# A Nanobody Against an Iron-Sulfur Cluster Assembly Accessory Protein

Target, from Nitrososphaerota: MESFRITLTERAARKIKEYLASEGEGLALRVFIAGQGCCGYKYGMALDDEALEGDVVIHNNGVKIVVDKYSAQVLDNSEIDYIEDERGSGFTVKNPNEQSTCSCGGHHHALE

Starting nanobody: EVQLVESGGGLVQAGGSLRLSCVASGISISRNILAWYRQPPGNERDWVATIFKKQKDYADSVKGRFTVSRDNAKNTLYLQMNSLEPEDTATYYCWDRPNQIWGQGTLVTVSS

The predicted pose of the binder on its target:
Amino acid sequence: MESFRITLTERAARKIKEYLASEGEGLALRVFIAGQGCCGYKYGMALDDEALEGDVVIHNNGVKIVVDKYSAQVLDNSEIDYIEDERGSGFTVKNPNEQSTCSCGGHHHALE
Amino acid sequence: EVQLVESGGGLVQAGGSLRLSCVASGISISRNILAWYRQPPGNERDWVATIFKKQKDYADSVKGRFTVSRDNAKNTLYLQMNSLEPEDTATYYCWDRPNQIWGQGTLVTVSS
Repeated sequence: MESFRITLTERAARKIKEYLASEGEGLALRVFIAGQGCCGYKYGMALDDEALEGDVVIHNNGVKIVVDKYSAQVLDNSEIDYIEDERGSGFTVKNPNEQSTCSCGGHHHALE
Repeated sequence: EVQLVESGGGLVQAGGSLRLSCVASGISISRNILAWYRQPPGNERDWVATIFKKQKDYADSVKGRFTVSRDNAKNTLYLQMNSLEPEDTATYYCWDRPNQIWGQGTLVTVSS
């Protein structure tokens, strides 16, 4: 059935809960693969009040997470973090299933 | 039966614009993750853009030039392509993630 796992770091969970609190109860975080760029996947995240047919529903670190069945096949065991550094702040995804031989991203941080 | 039909392709000069349409039948696109892909001659299919609700994501090569949108009343996905370059020459496909359905494609040729 579902062996799918996705985790939120404490930082990510806190930030997501801030957004959820302002939008009301019953919302979930939708995580999906937007596409495949030259250096790996491009990820999408949105607040969602409805599941798509066939969605996987996970609860992690106090957040309800919804992932479409296609994205779930490649997001297994991924970790979502929230990072603040010199270049700004944002969510990052560490995806153990992602492999990249491309260097077009150069010397930048993983998802920025 | 779910079907996607692309249209709007053609021959255009570099620097020009085109608007592609993808009409869906058998599904409602308003809550689906939908994407545009393209296949340049002699190459593999590359991701172009994805739309989910208000979330829009683009491949780096088209960001700032292409805009994905949809019209829920017409059940139609659009790709507005501006500042076209010869490298944008390809057959363009729309794709519906939940059903894993591709359209037939529409050819865009950009002359230098």

The site is a sheet surface around target F32 and A34, flanked by the acidic target residues D48, D49 and E50 and by a helix bearing target Y70 and S71. The binder meets it with all three CDR loops and framework residues W47 and D60.

Numbering is sequential along each chain, and residues belong to the binder unless marked as the target's. All structures and binding effects here are computed, not measured. Each variant is built from, and compared with, the best design so far: the incumbent.

## CDR2 and CDR3 across the sheet

The first variant is F52->V + W95->Y. F52 rests against target R30, F32, A46 and D48, while W95 has no steady partner. If these replacements are made, binding is likely to be poorer. V52 reaches only target F32, and R97 loses its bonds to target D68 and S71. Valine is probably too small to cover this patch.

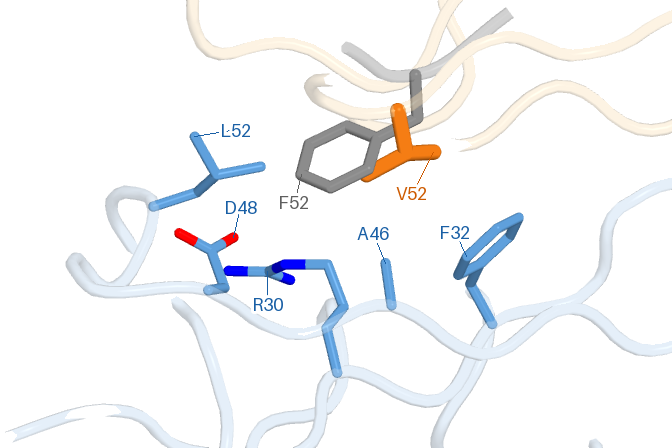
F52->V beside target R30, F32, A46 and D48, with the old side chain gray, the new one orange and the target's residues blue. Dashes in these pictures mark polar contacts in a single prediction; only those that persist from model to model count as bonds in the text.

In T50->R + R97->K, T50 hydrogen-bonds to the backbone of target A34. R97 bonds to the backbone of target I33, pairs with target D68, and contacts target Y70 and S71. These replacements are expected to weaken the complex greatly. No reliable pose emerges; arginine may be too bulky where threonine fitted.

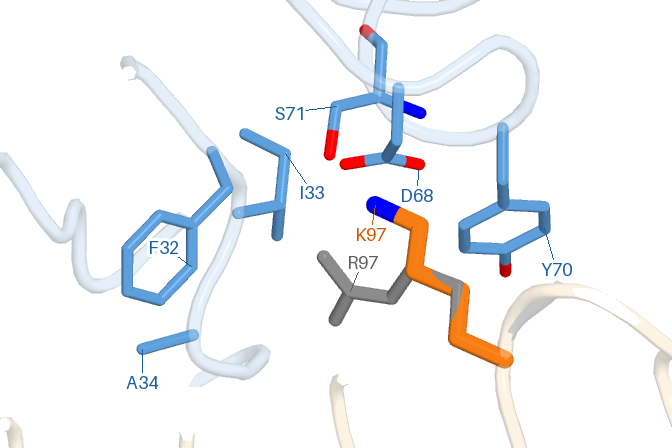
R97->K, laid onto the incumbent's pose, near target I33, D68, Y70 and S71.

The binder is next changed by T50->S + Q55->R + D57->N. T50 and D57 lie against target A34, and Q55 against target F32. What follows for predicted binding is severe impairment. With no dependable pose, the cause cannot be traced to any one replacement.

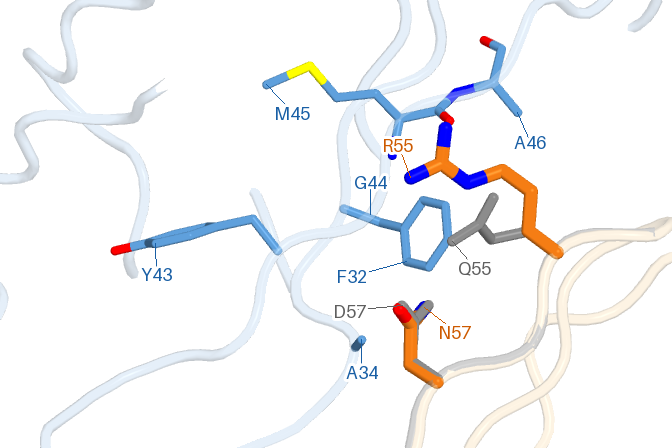
Q55->R + D57->N, laid onto the incumbent's pose, near target F32, A34, G44 and M45.

D57->F + Q100->G alters residues touching target A34 and Y70, respectively. This mutant should bind more avidly, and it becomes the incumbent. F57 spreads over target F32, A34 and G44, G100 makes no steady contact, and the P98 backbone bonds to target K69. A ring plausibly suits this nonpolar patch better than a carboxylate, since alanine and glycine leave room for it.

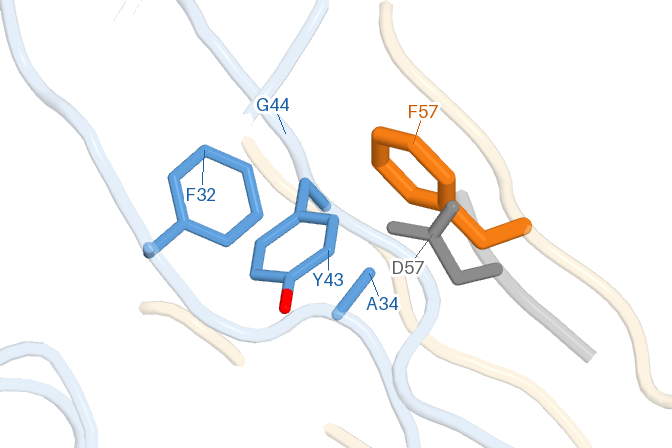
D57->F beside target F32, A34, Y43 and G44.

## CDR1 and the acidic edge

In N32->F + K53->W, N32 only grazes target L52, whereas K53 forms a salt bridge with target D48 and bonds to the backbone of target L47. The resulting complex is likely looser. F32 gains contact with target L52, but W53 finds no steady partner and the binder's I33 loses contacts. The added packing apparently cannot repay these losses.

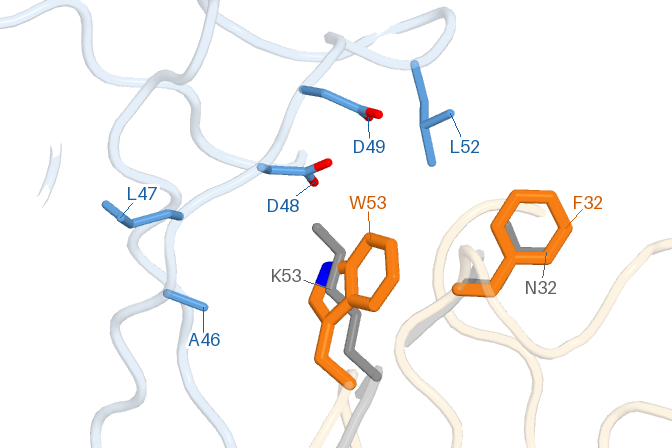
K53->W + N32->F near target L47, D48, D49 and L52.

R31->Y + K53->G replaces the salt-bridge partners of target E50 and D48. Following these replacements, the modelled complex is less stable. Y31 still leans on target E50, but both bridges disappear, suggesting that this acidic edge prefers positive charge.

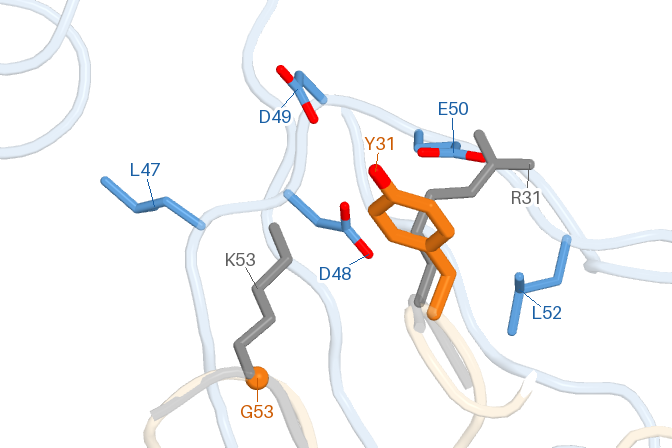
R31->Y + K53->G near target L47, D48, D49 and E50.

R31->Y + R97->L changes the partner of target E50 and the residue bonded to target I33, D68 and S71. With this pair, binding is likely to be poorer. Y31 again forms no bridge, and L97 merely rests against target D68. Leucine's side chain cannot hydrogen-bond, which probably leaves the polar groups here unsatisfied.

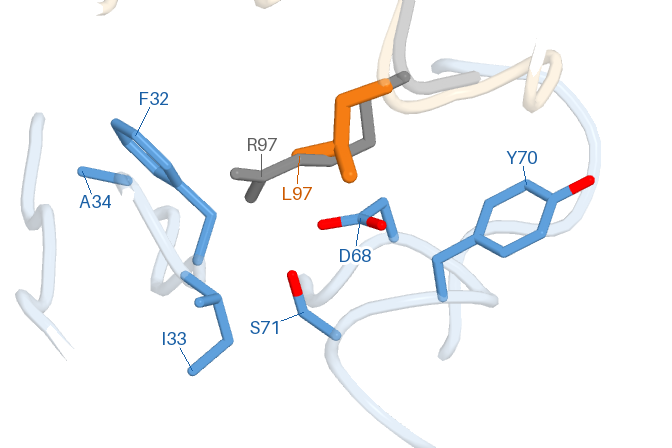
R97->L among target I33, D68, Y70 and S71.

## Around target F32

In I33->Y + Q55->I, the binder's I33 nestles against target F32, L52 and D68, and Q55 now bonds to the backbone of target M45. These replacements are expected to weaken the complex. Y33 bonds to the target backbone and I55 meets target F32 and A46, but the pose shifts. K53 approaches the like-charged target R30, and D60 loses its bridge to target K42. The new contacts seem to cost the overall fit.

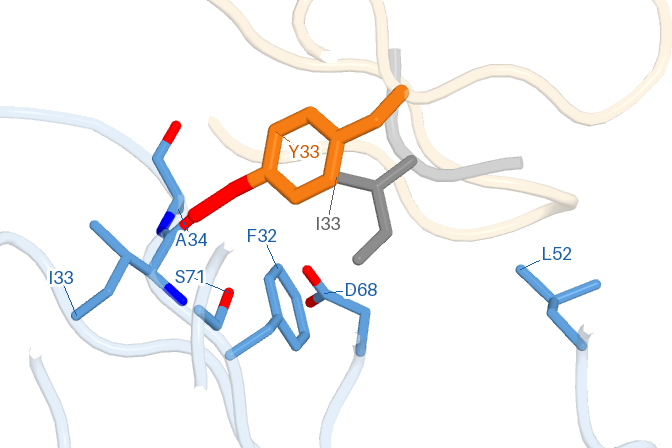
I33->Y near target F32, I33, A34 and D68.

The binder is changed by R31->L + F52->Y + Q55->G, at residues contacting target E50, the target F32 patch and the target M45 backbone. The predicted result is impairment. Y52 gains a hydrogen bond to target D48, but L31 and G55 hardly reach the target. The lost salt bridge and backbone bond may outweigh that gain.

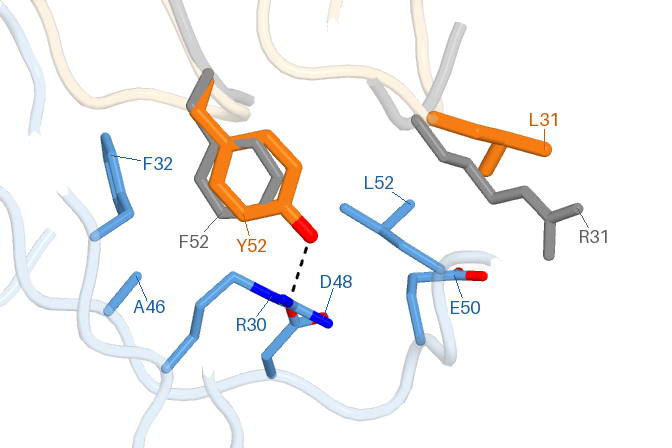
F52->Y + R31->L near target R30, F32, D48 and E50.

I33->T + R97->N alters two residues that both touch target D68. This mutant should bind far less avidly. T33 keeps only target F32, while N97 just brushes arginine's former partners. Asparagine is polar, but probably too short to reach them.

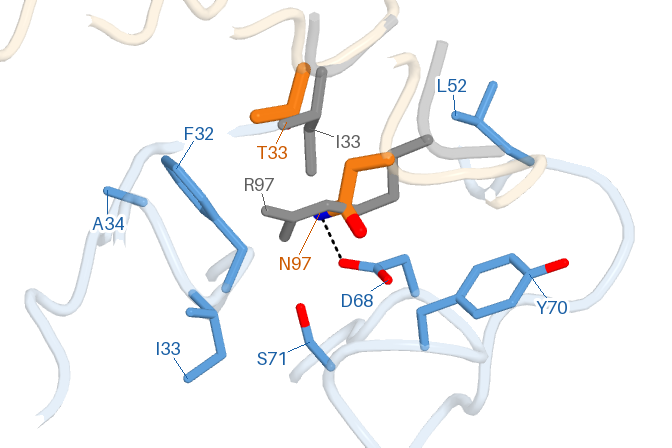
R97->N + I33->T near target F32, I33, D68 and S71.

I33->S + F52->I replaces two hydrophobic residues that lie against target F32. The complex is likely much looser. No trustworthy pose is found, perhaps because shrinking both side chains removes too much nonpolar contact.

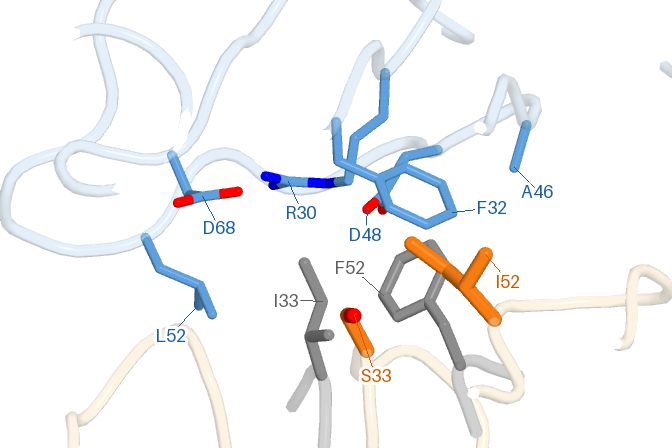
F52->I + I33->S near target R30, F32, A46 and D68.

In T50->V + Y58->E + R97->W, T50 bonds to target A34, Y58 skims target K42, and R97 bonds to target I33, D68 and S71. Following these replacements, the computed complex is far less stable, and its pose is uncertain. Valine lacks threonine's hydroxyl and tryptophan may crowd a polar site, but their effects cannot be separated.

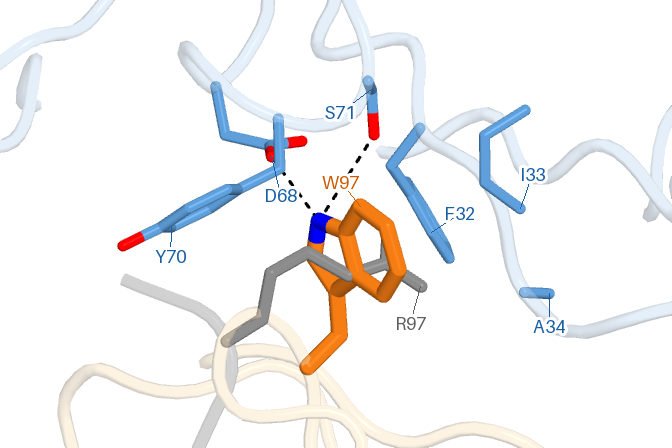
R97->W near target I33, D68, Y70 and S71.

I33->R + F52->Y revisits the pair resting on target F32. If both are made, binding is likely to be much poorer. Y52 hydrogen-bonds to target R30 and D48. R33 pairs with target D68 but sits near the positive target R30, and R97 loses its own bridge to target D68. The new arginine seems to compete for an existing partner while adding repulsion.

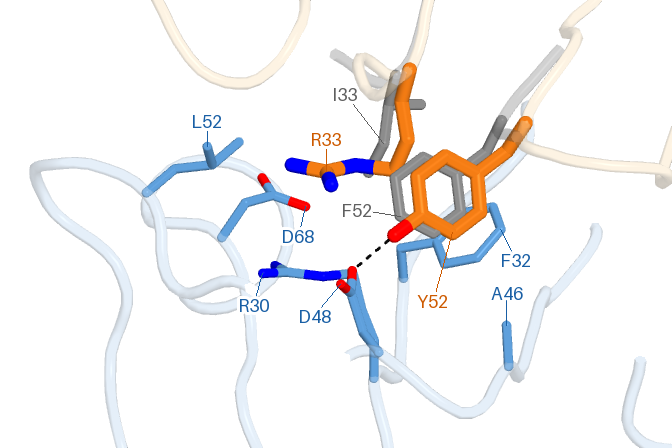
F52->Y + I33->R near target R30, F32, D48 and D68.

## Between target L52 and the helix

In R31->S + F57->D + P98->F, R31 pairs with target E50, F57 covers target F32, A34 and G44, and P98 touches target L52 and K69. The combination is expected to weaken the complex. F98 lies against target L52 and D68, but S31 loses the bridge and D57 retains only target A34. Those losses could mask any benefit from F98.

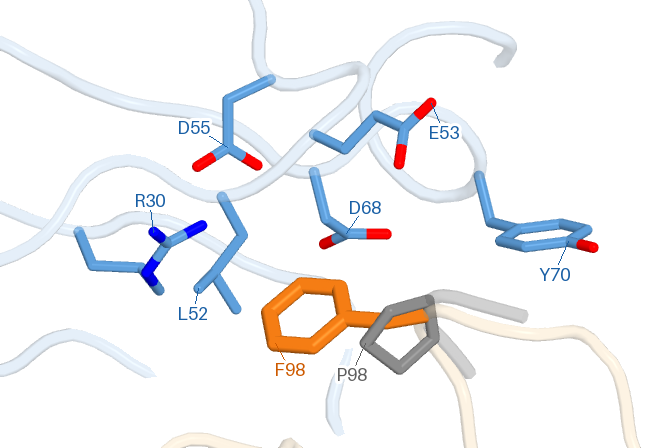
P98->F near target L52, D55, D68 and Y70.

The binder is changed by N32->L + R97->Q. N32 grazes target L52, and R97 engages target I33, D68, Y70 and S71. What follows for predicted binding is enhancement, and both replacements are carried forward. L32 still only skims target L52, while Q97 hydrogen-bonds to the target I33 backbone and to target D68 and S71. The salt bridge thus appears dispensable if a side chain of suitable reach and shape supplies these bonds, though L32 may also contribute.

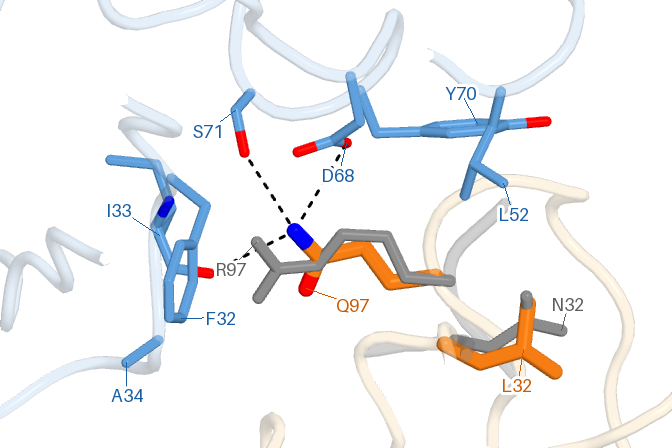
R97->Q + N32->L near target I33, L52, D68 and S71.

I33->W + F57->K again alters two residues on target F32. This mutant should bind far less avidly. W33 touches target R30, F32, L52 and D68, but Q97 loses its bond to target D68 and K57 scarcely meets the sheet. Crowding by tryptophan and loss of the ring at 57 are both plausible causes.

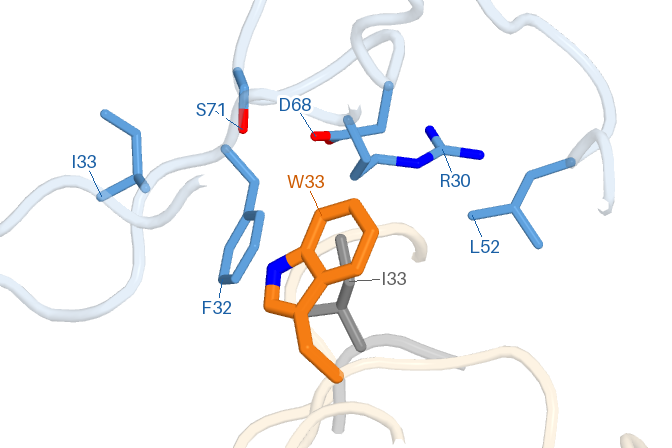
I33->W near target R30, F32, L52 and D68.

In F52->V + Y58->F + P98->D, F52 covers target R30, F32 and A46, Y58 skims target K42, and P98 rests on target L52. The complex is likely looser. F58 changes little, V52 again keeps only target F32, and D98 lies near target D55. Lost packing and repulsion between the carboxylates probably combine.

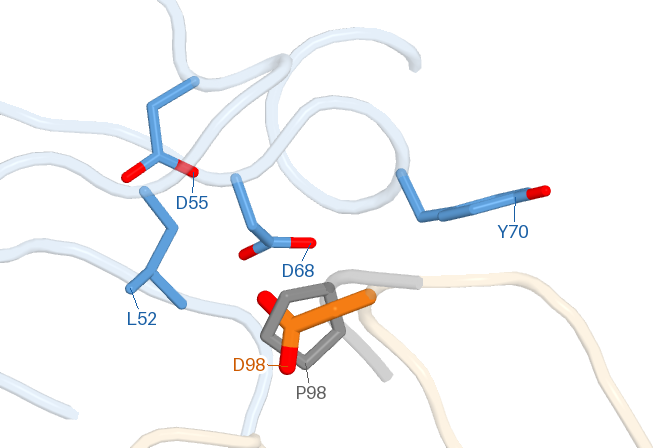
P98->D near target L52, D55, D68 and Y70.

K54->R + K56->T + P98->N changes two residues without steady contacts and the proline on target L52. Following these replacements, the modelled complex is more stable, and this variant becomes the incumbent. R54 and T56 remain unengaged, the neutral N98 only brushes the target, and R31 gains a bridge to target D48. That bridge may help, but the contacts do not reveal which replacement is responsible.

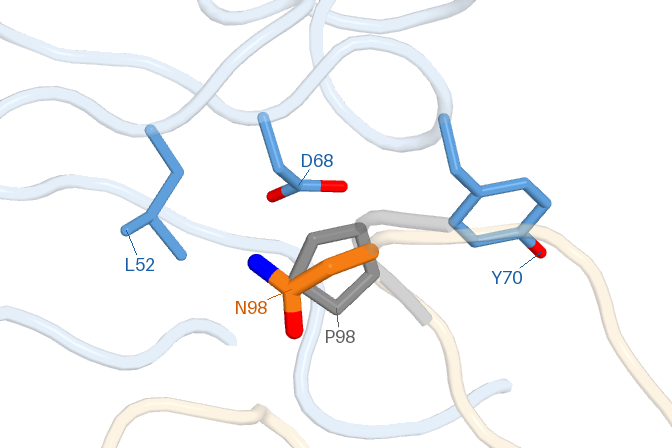
P98->N near target L52, D68 and Y70.

In Y58->W + Q97->F, Y58 skims target K42, while Q97 bonds to target I33, D68 and S71 and lies against target Y70. With these replacements, binding is likely to be much poorer. W58 stays peripheral, and F97 makes only glancing contacts. Like leucine, phenylalanine cannot supply the hydrogen bonds this position seems to need.

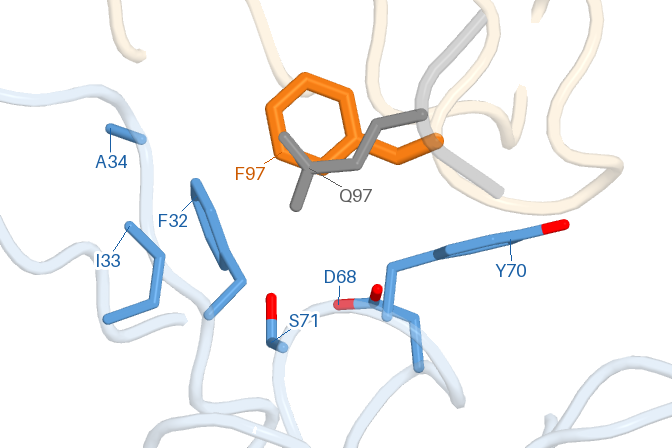
Q97->F among target I33, D68, Y70 and S71.

## What the target asks of a binder

The best design carries N32->L + K54->R + K56->T + D57->F + R97->Q + P98->N + Q100->G. It is predicted to bind far better than the starting nanobody, with a confidently modelled interface.

Final nanobody: EVQLVESGGGLVQAGGSLRLSCVASGISISRLILAWYRQPPGNERDWVATIFKRQTFYADSVKGRFTVSRDNAKNTLYLQMNSLEPEDTATYYCWDQNNGIWGQGTLVTVSS

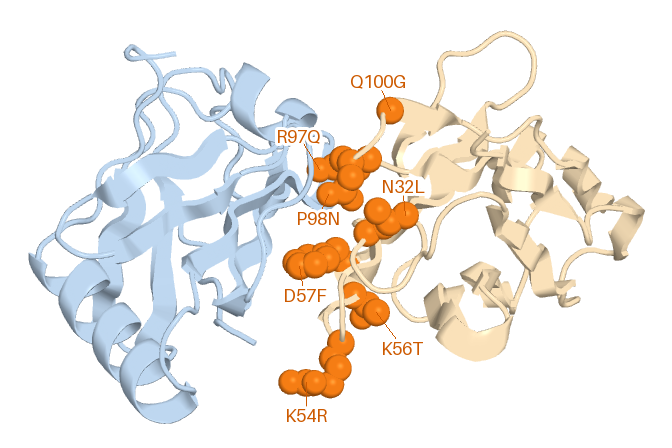
The whole final complex, with the target pale blue, the binder pale orange and the side chains that differ from the start as orange spheres.

Because replacements came in groups, preferences at single positions are inferences. The predictions favor nonpolar cover for target F32, with isoleucine at 33 and phenylalanine at 52 and 57. They favor keeping T50 and Q55, which bond to the target's backbone, as does the untested W47. At the rim they favor positive R31 and K53 facing target D48, D49 and E50. At 97 they favor glutamine, with arginine also workable, bonding to target I33, D68 and S71, while W95 lies against target Y70.

They disfavor shrinking, enlarging or charging residue 33, trading the rings at 52 and 57 for smaller or charged groups, and removing the rim's positive charges. Short or hydrophobic side chains at 97 are also best avoided, as is an acid at 98 beside target D55.